The starting design is an 80-residue helical minibinder that lays its first two helices against the strands and neighboring loops of its target, an Ig-like domain-containing protein from Nonomuraea.

Target sequence: MVGWCIAVLGAAMLAAPSTQAAGGYICVTGEFSQGRVSAENCAGNGLRDVTVIIWYGDAGTYTCRNATFYPLASHLEATGCAV

Starting binder: SSFAKNKKEIVKPIKKNVKEFKAAVDSADKDEAEFALLVLDFAEEFLEKNKDDDDDEIDDLLEEIEELKKEYKKKLKELQ

The predicted pose of the binder on its target:
Amino acid sequence: MVGWCIAVLGAAMLAAPSTQAAGGYICVTGEFSQGRVSAENCAGNGLRDVTVIIWYGDAGTYTCRNATFYPLASHLEATGCAV
Amino acid sequence: SSFAKNKKEIVKPIKKNVKEFKAAVDSADKDEAEFALLVLDFAEEFLEKNKDDDDDEIDDLLEEIEELKKEYKKKLKELQ
């Protein structure tokens, strides 16, 4: 057996199986512009086809095709969003 | 940024969320009920963190949220 395996395979950042890609977020504040949501003080989960509720700022309920959640900052960036 | 400064403006959308989730509980599926509970838990924590001890309006809203959470938890149990 050859031990030639490349030692650095930190590229597993996208191979996450998911029972449910859809999800949602609730955020205290946020802005909506040109199909993008940038929101603060958020809780939730989901990477695709998420519902995003914003209480203040551009308040409303949005459906977004993609979301990236930054848990240490409680910050959400979402794209493909519509009211 | 101070939540106390914007408290009334934030309580309004929370009340809207509560009303909407109350109307939806009978028809909710599992995913909808889980999301409703997420939002209701978040709202409860937010209101408790930011309320004054003498805020009857927020206390009434918290009671309403607690009752609605019970309804959604029961719904989830039925759906599992």
């Amino acid at each position: 057996m050859v031990g030639w395996c490349i030692a650095v395979l930190g590229a597993a950042m996208l191979a996450a199986p998911s029972t449910q890609a859809a999800g949602g977020y609730i955020c205290v504040t946020g802005e909506f512009s040109q199909g993008r949501v940038s929101a603060e003080n958020c809780a939730g989960n989901g990477l695709r086809d998420v519902t995003v509720i914003i209480w203040y700022g551009d308040a409303g309920t949005y459906t977004c095709r993609n979301a990236t959640f930054y848990p240490l900052a409680s910050h959400l960036e979402a794209t493909g969003c519509a009211v | 940024s101070s939540f106390a400064k914007n408290k009334k403006e934030i309580v309004k959308p929370i009340k809207k969320n509560v009303k909407e989730f109350k109307a939806a509980v009978d028809s909710a599926d599992k995913d909808e009920a889980e999301f409703a509970l997420l939002v209701l838990d978040f709202a409860e924590e937010f209101l408790e963190k930011n309320k004054d001890d003498d805020d009857d309006e927020i206390d009434d809203l918290l009671e309403e949220i607690e009752e609605l959470k019970k309804e959604y938890k029961k719904k989830l149990k039925e759906l599992q």

On binder helix 1, E9 rests against target Y56, while P13 and I14 touch target W55 and N17 hydrogen-bonds to it. From helix 2, F35, L38, V39 and F42 cover a largely nonpolar strand surface, and F42, A43 and F46 reach target W55. All structures and outcomes here come from computation, and none reflects a measured affinity.

The first design is I14K/F35T. In the parent, meaning the best design so far, I14 touches target W55 and F35 covers target G24, Y25, T51 and I53. The pair is strongly disfavored by the calculation, and no reliable pose emerges. Both changes replace hydrophobic side chains with polar ones, so lost packing at either site could be responsible.

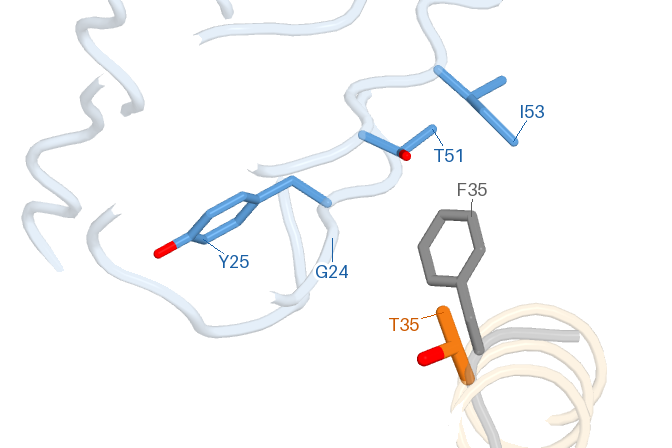
F35T on the parent's pose, with the old side chain gray, the new one orange, and target G24, Y25, T51 and I53 blue. These views use one predicted model apiece and draw its polar contacts as dashes; some don't hold up in repeat predictions, and the text doesn't count them.

F35L/F42I changes the same F35 along with F42, which lies across target I26, V28, A43 and W55. This is computed to be highly unfavorable, leaving the binder's placement uncertain. Both new residues are hydrophobic, which suggests that size or ring shape matters at one or both sites.

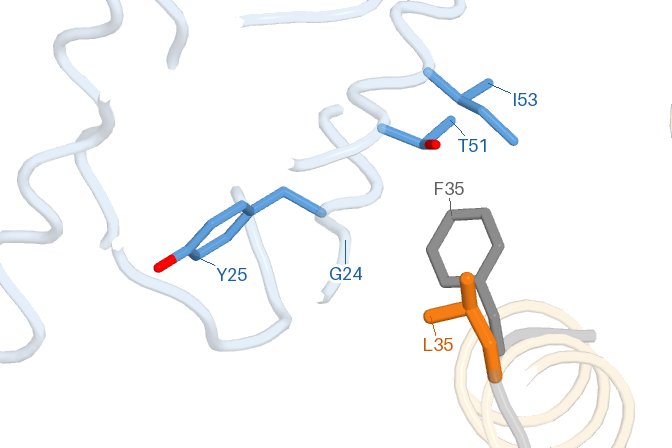
F35L on the parent's pose, beside target G24, Y25, T51 and I53.

E9I/F35W alters the contact with target Y56 and the ring over the patch around target G24. The calculation favors it, and it becomes the parent. In a shifted pose, I9 meets target Y56, and W35 keeps target G24, Y25 and I53 but not T51. Isoleucine may suit a tyrosine face better than glutamate does, though the two changes cannot be separated.

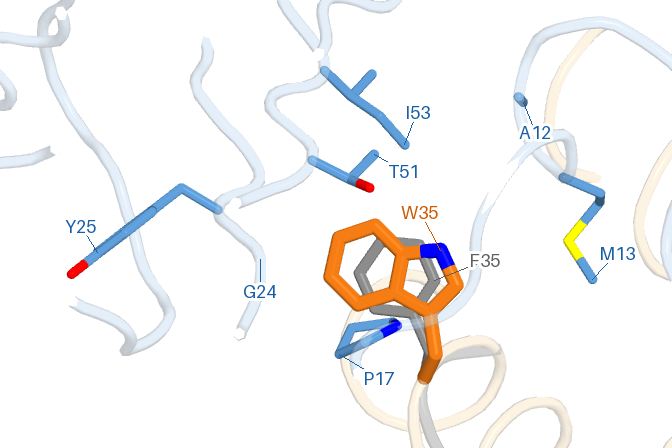
F35W in the new pose, near target P17, G24, Y25, T51 and I53.

E20T/S27G changes two helix 1 residues that have no lasting contact with the target. It is strongly disfavored by the calculation. No dependable pose is found, and the contacts do not explain why, although threonine and glycine are both poor helix formers.

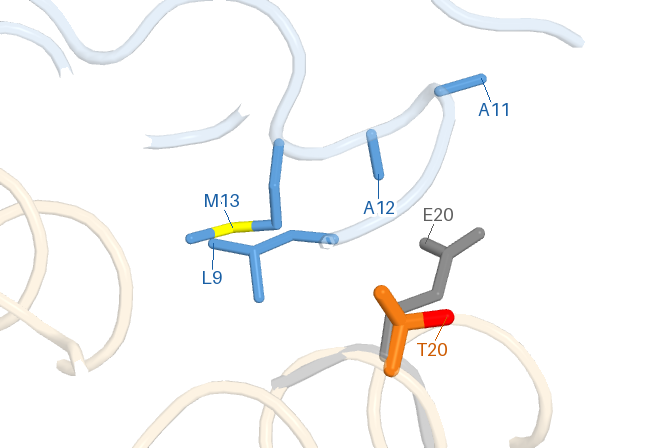
E20T on the parent's pose, with target L9, A11, A12 and M13.

E20V/D29A removes acidic groups from helix 1 and the following loop, neither in steady contact with the target. The result is computed to be very unfavorable, with no settled placement. Again, direct contacts offer no explanation.

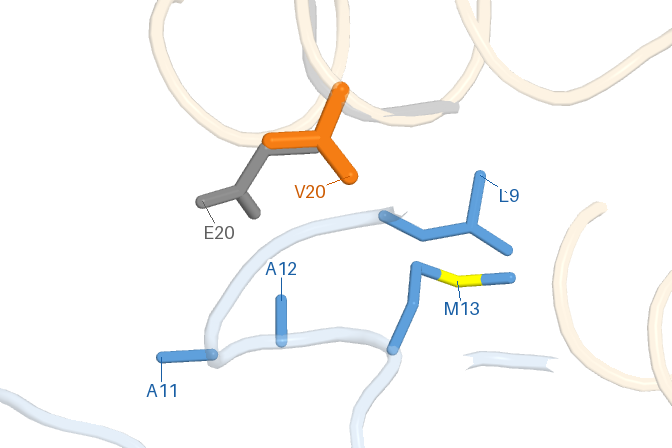
E20V on the parent's pose, with target L9, A11, A12 and M13.

In N6M/E66K, the old N6 only grazes target Y56, and E66 on helix 3 makes no regular contact. This design is computed to be favorable, and both changes are carried forward. Neither new side chain holds a steady contact, but binder I10 now rests on target W55. The benefit may be indirect, perhaps through the seating of helix 1.

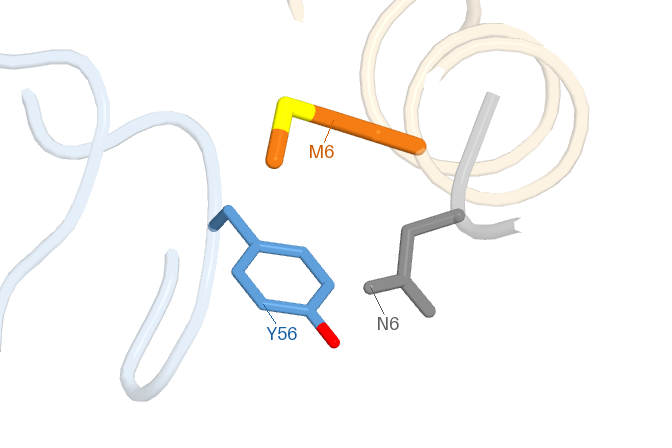
N6M beside target Y56.

P13T/E32R replaces a proline lying against target W55 and a glutamate lying against target P17. The calculation is essentially indifferent, so the parent stays. The pose shifts, T13 touches target W55 and hydrogen-bonds to its backbone, and R32 finds no steady partner. A gain at one site may offset a loss at the other.

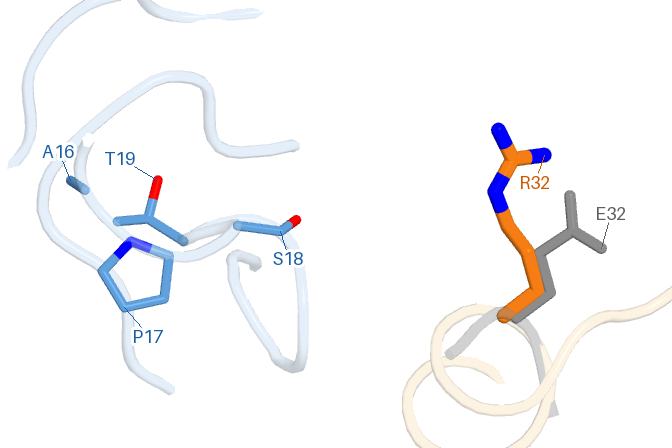
E32R near target A16, P17, S18 and T19.

E32Q/V39I changes that same glutamate together with V39, which sits on target I26 and I53. The calculation strongly disfavors the pair and cannot place the binder with confidence. The extra carbon at position 39 might crowd a close fit, but E32Q could also contribute.

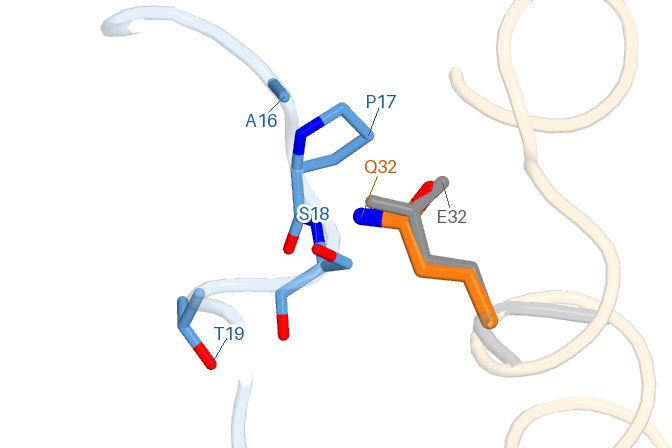
E32Q on the parent's pose, near target A16, P17, S18 and T19.

N17K/W35F changes the hydrogen-bond partner of target W55 and the ring over target G24, Y25 and I53. It is computed to be highly unfavorable, and no convincing complex forms. Phenylalanine was accommodated at position 35 in the starting design, so suspicion falls on the loss of N17, though this is not isolated.

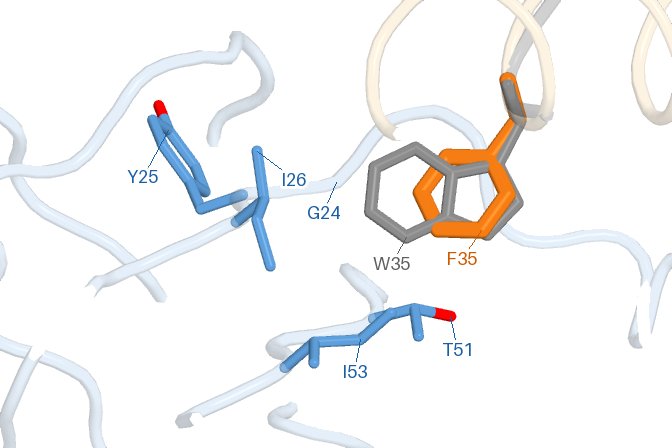
W35F on the parent's pose, over target G24, Y25, I26, T51 and I53.

P13N/W35F pairs the same ring change with replacement of the proline against target W55. This design is favored by the calculation and becomes the parent. As the pose shifts, N13 touches target W55 and hydrogen-bonds to its backbone, F35 covers target G24, Y25, T51 and I53, and binder F46 loses target V28. The new bond, a helix freed of proline and the ring's fit may each help. The result also makes N17K the likelier problem in the previous design.

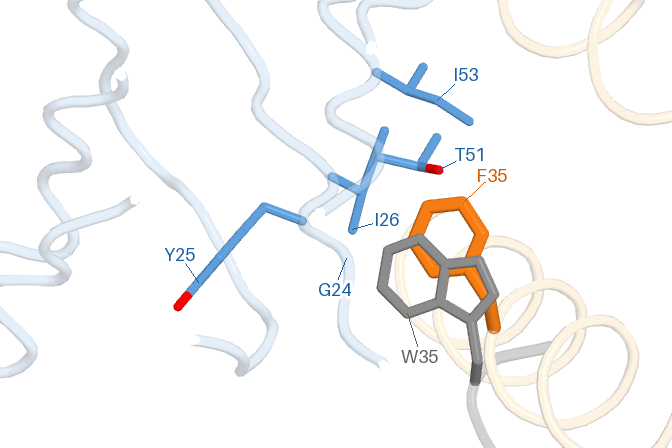
W35F over target G24, Y25, I26, T51 and I53.

D31E/L38F acts on helix 2, where D31 touches target A22 and L38 now touches target I26 and A43. It is computed to be about neutral and is not kept. E31 only brushes target A21 and A22, F38 adds target G44 to the leucine's contacts, and binder N17 loses a contact with target I53. There appears to be room for a ring at position 38.

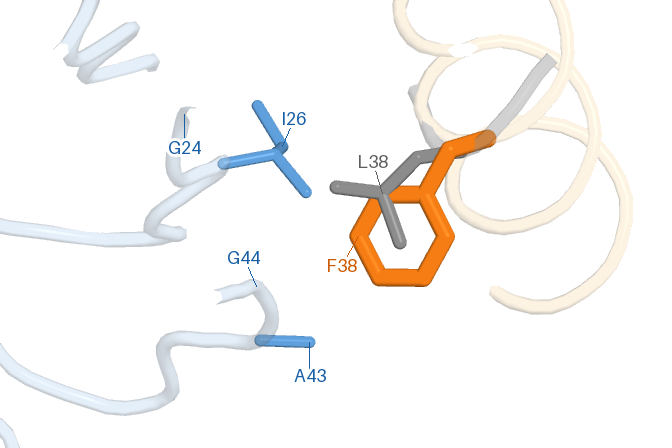
L38F beside target G24, I26, A43 and G44.

I10R/F42R replaces I10, which lies on target W55 and Y56, and F42, which spans target I26, V28, A43 and W55. The calculation disfavors this heavily and yields no trustworthy pose. Burying charge against nonpolar side chains is costly, a plausible problem at either site.

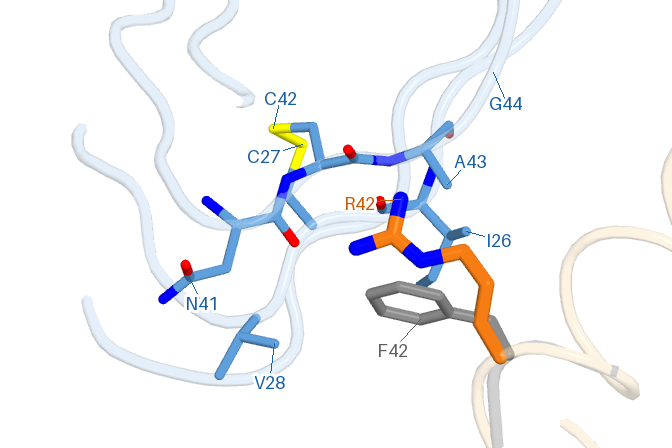
F42R on the parent's pose, with target I26, V28, N41, A43 and G44.

F35Y/F42H changes both rings over the strands, one on the patch around target G24 and the other reaching from target I26 to W55. The design is computed to be strongly unfavorable. The binder adopts a different pose, with Y35 touching target M1 and hydrogen-bonding to target E40, and H42 touching target Y56 and hydrogen-bonding to target T29. These new bonds apparently do not replace the original nonpolar packing.

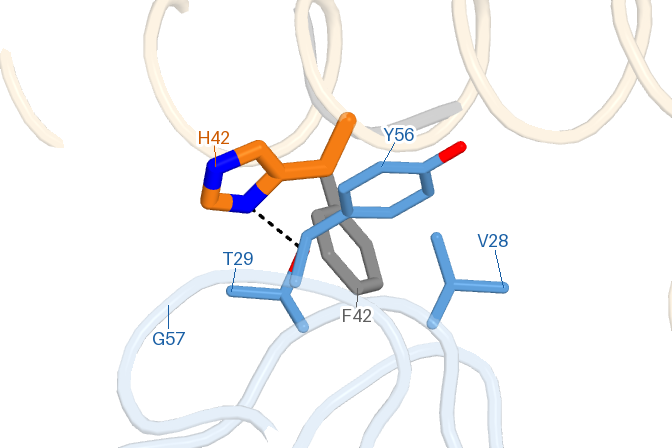
F42H in the new pose, near target V28, T29, Y56 and G57.

F35Y/L38K combines the same change over target G24 with replacement of the leucine on target I26 and A43. It is strongly disfavored by the calculation, with no clear pose. A buried hydroxyl, a buried charge or both may be to blame.

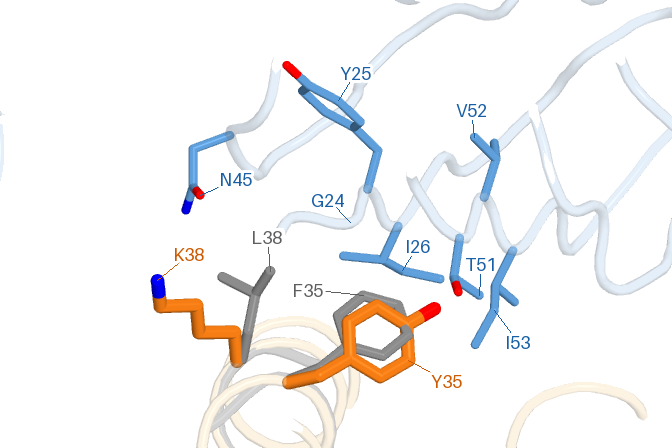
F35Y/L38K on the parent's pose, over target G24, Y25, I26, T51 and I53.

In I9V/N17D, the old I9 touches target Y56, while N17 touches target I53 and hydrogen-bonds to target W55. The outcome is computed to be very unfavorable. The pose moves, and neither new residue keeps a steady contact. Both charged replacements at position 17 have fared poorly, suggesting a preference for the neutral amide, although each came with another change.

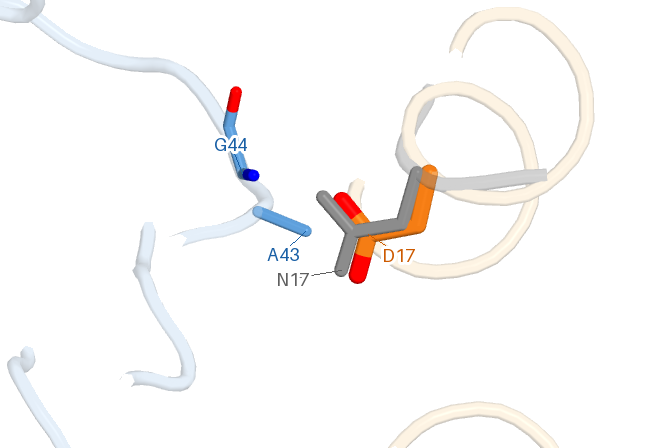
N17D in the new pose, with target A43 and G44.

I9R/V39R changes the residues lying on target Y56 and on target I26 and I53, respectively. The calculation strongly disfavors it, leaving the binding mode unresolved. A long, charged arginine probably fits badly in the small nonpolar space at position 39, and the change at position 9 may add to the cost.

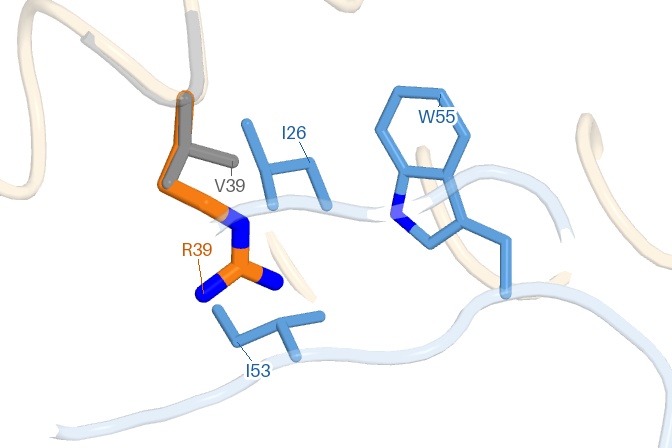
V39R on the parent's pose, against target I26, I53 and W55.

D31E/A43S alters the binder's contacts with target A22 and W55, respectively. This is computed to be highly unfavorable, and no reliable placement results. Since D31E was tolerated alongside L38F, a serine hydroxyl against target W55 is the likelier cause, though unproven.

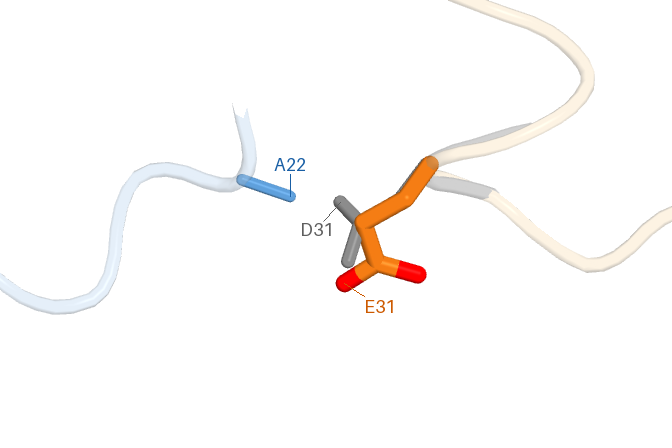
D31E on the parent's pose, beside target A22.

I10M/D31E joins the same change beside target A22 with replacement of the isoleucine on target W55 and Y56. The pair is strongly disfavored by the calculation. The pose shifts, neither new residue stays in contact, and binder N17 loses target I53. Flexible methionine may brace the target's rings less well than branched isoleucine, although D31E may share the blame.

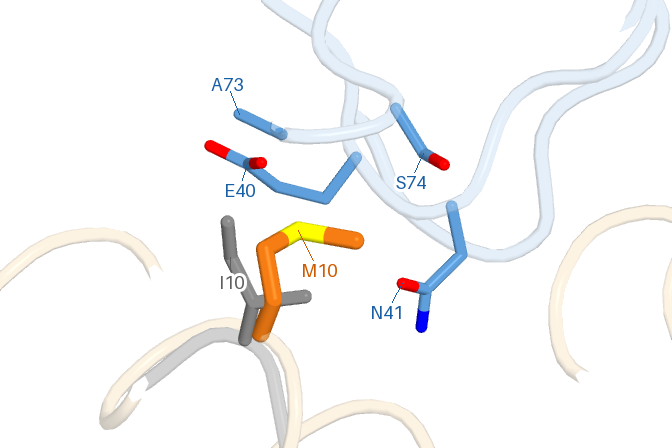
I10M in the new pose, with target E40, N41, A73 and S74.

The best design overall is the one produced by P13N/W35F, which differs from the start by N6M/E9I/P13N/E66K. It is computed to be far more favorable than the starting design, and its interface is predicted with confidence. In this complex, binder M6, I9 and I10 all rest on target Y56.

Final binder: SSFAKMKKIIVKNIKKNVKEFKAAVDSADKDEAEFALLVLDFAEEFLEKNKDDDDDEIDDLLEEIKELKKEYKKKLKELQ

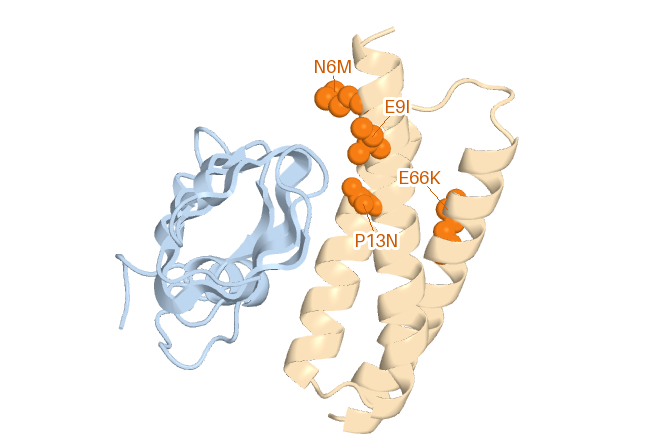
The final complex, with the target pale blue, the binder pale orange, and the N6M/E9I/P13N/E66K side chains as orange spheres.

For this target, the predictions favor a nonpolar helix face over the strands. Binder position 35 takes phenylalanine or tryptophan over target G24, Y25 and I53, and F42 bridges target I26, V28, A43 and W55. Between them, the binder does well with a compact valine at 39 and leucine or phenylalanine at 38. Around target W55 and Y56, the favored arrangement is a hydrophobic rim of binder I9, I10, I14, A43 and F46, with the neutral amides of binder N13 and N17 hydrogen-bonding to target W55.

Because changes came in pairs, preferences at single positions remain inferences. With that caution, the predictions argue against charged or polar groups in the nonpolar face, against trading both rings at 35 and 42 for aliphatic side chains, and against a charge at 17. They also warn against assuming that a residue without target contacts, such as binder E20, is free to change.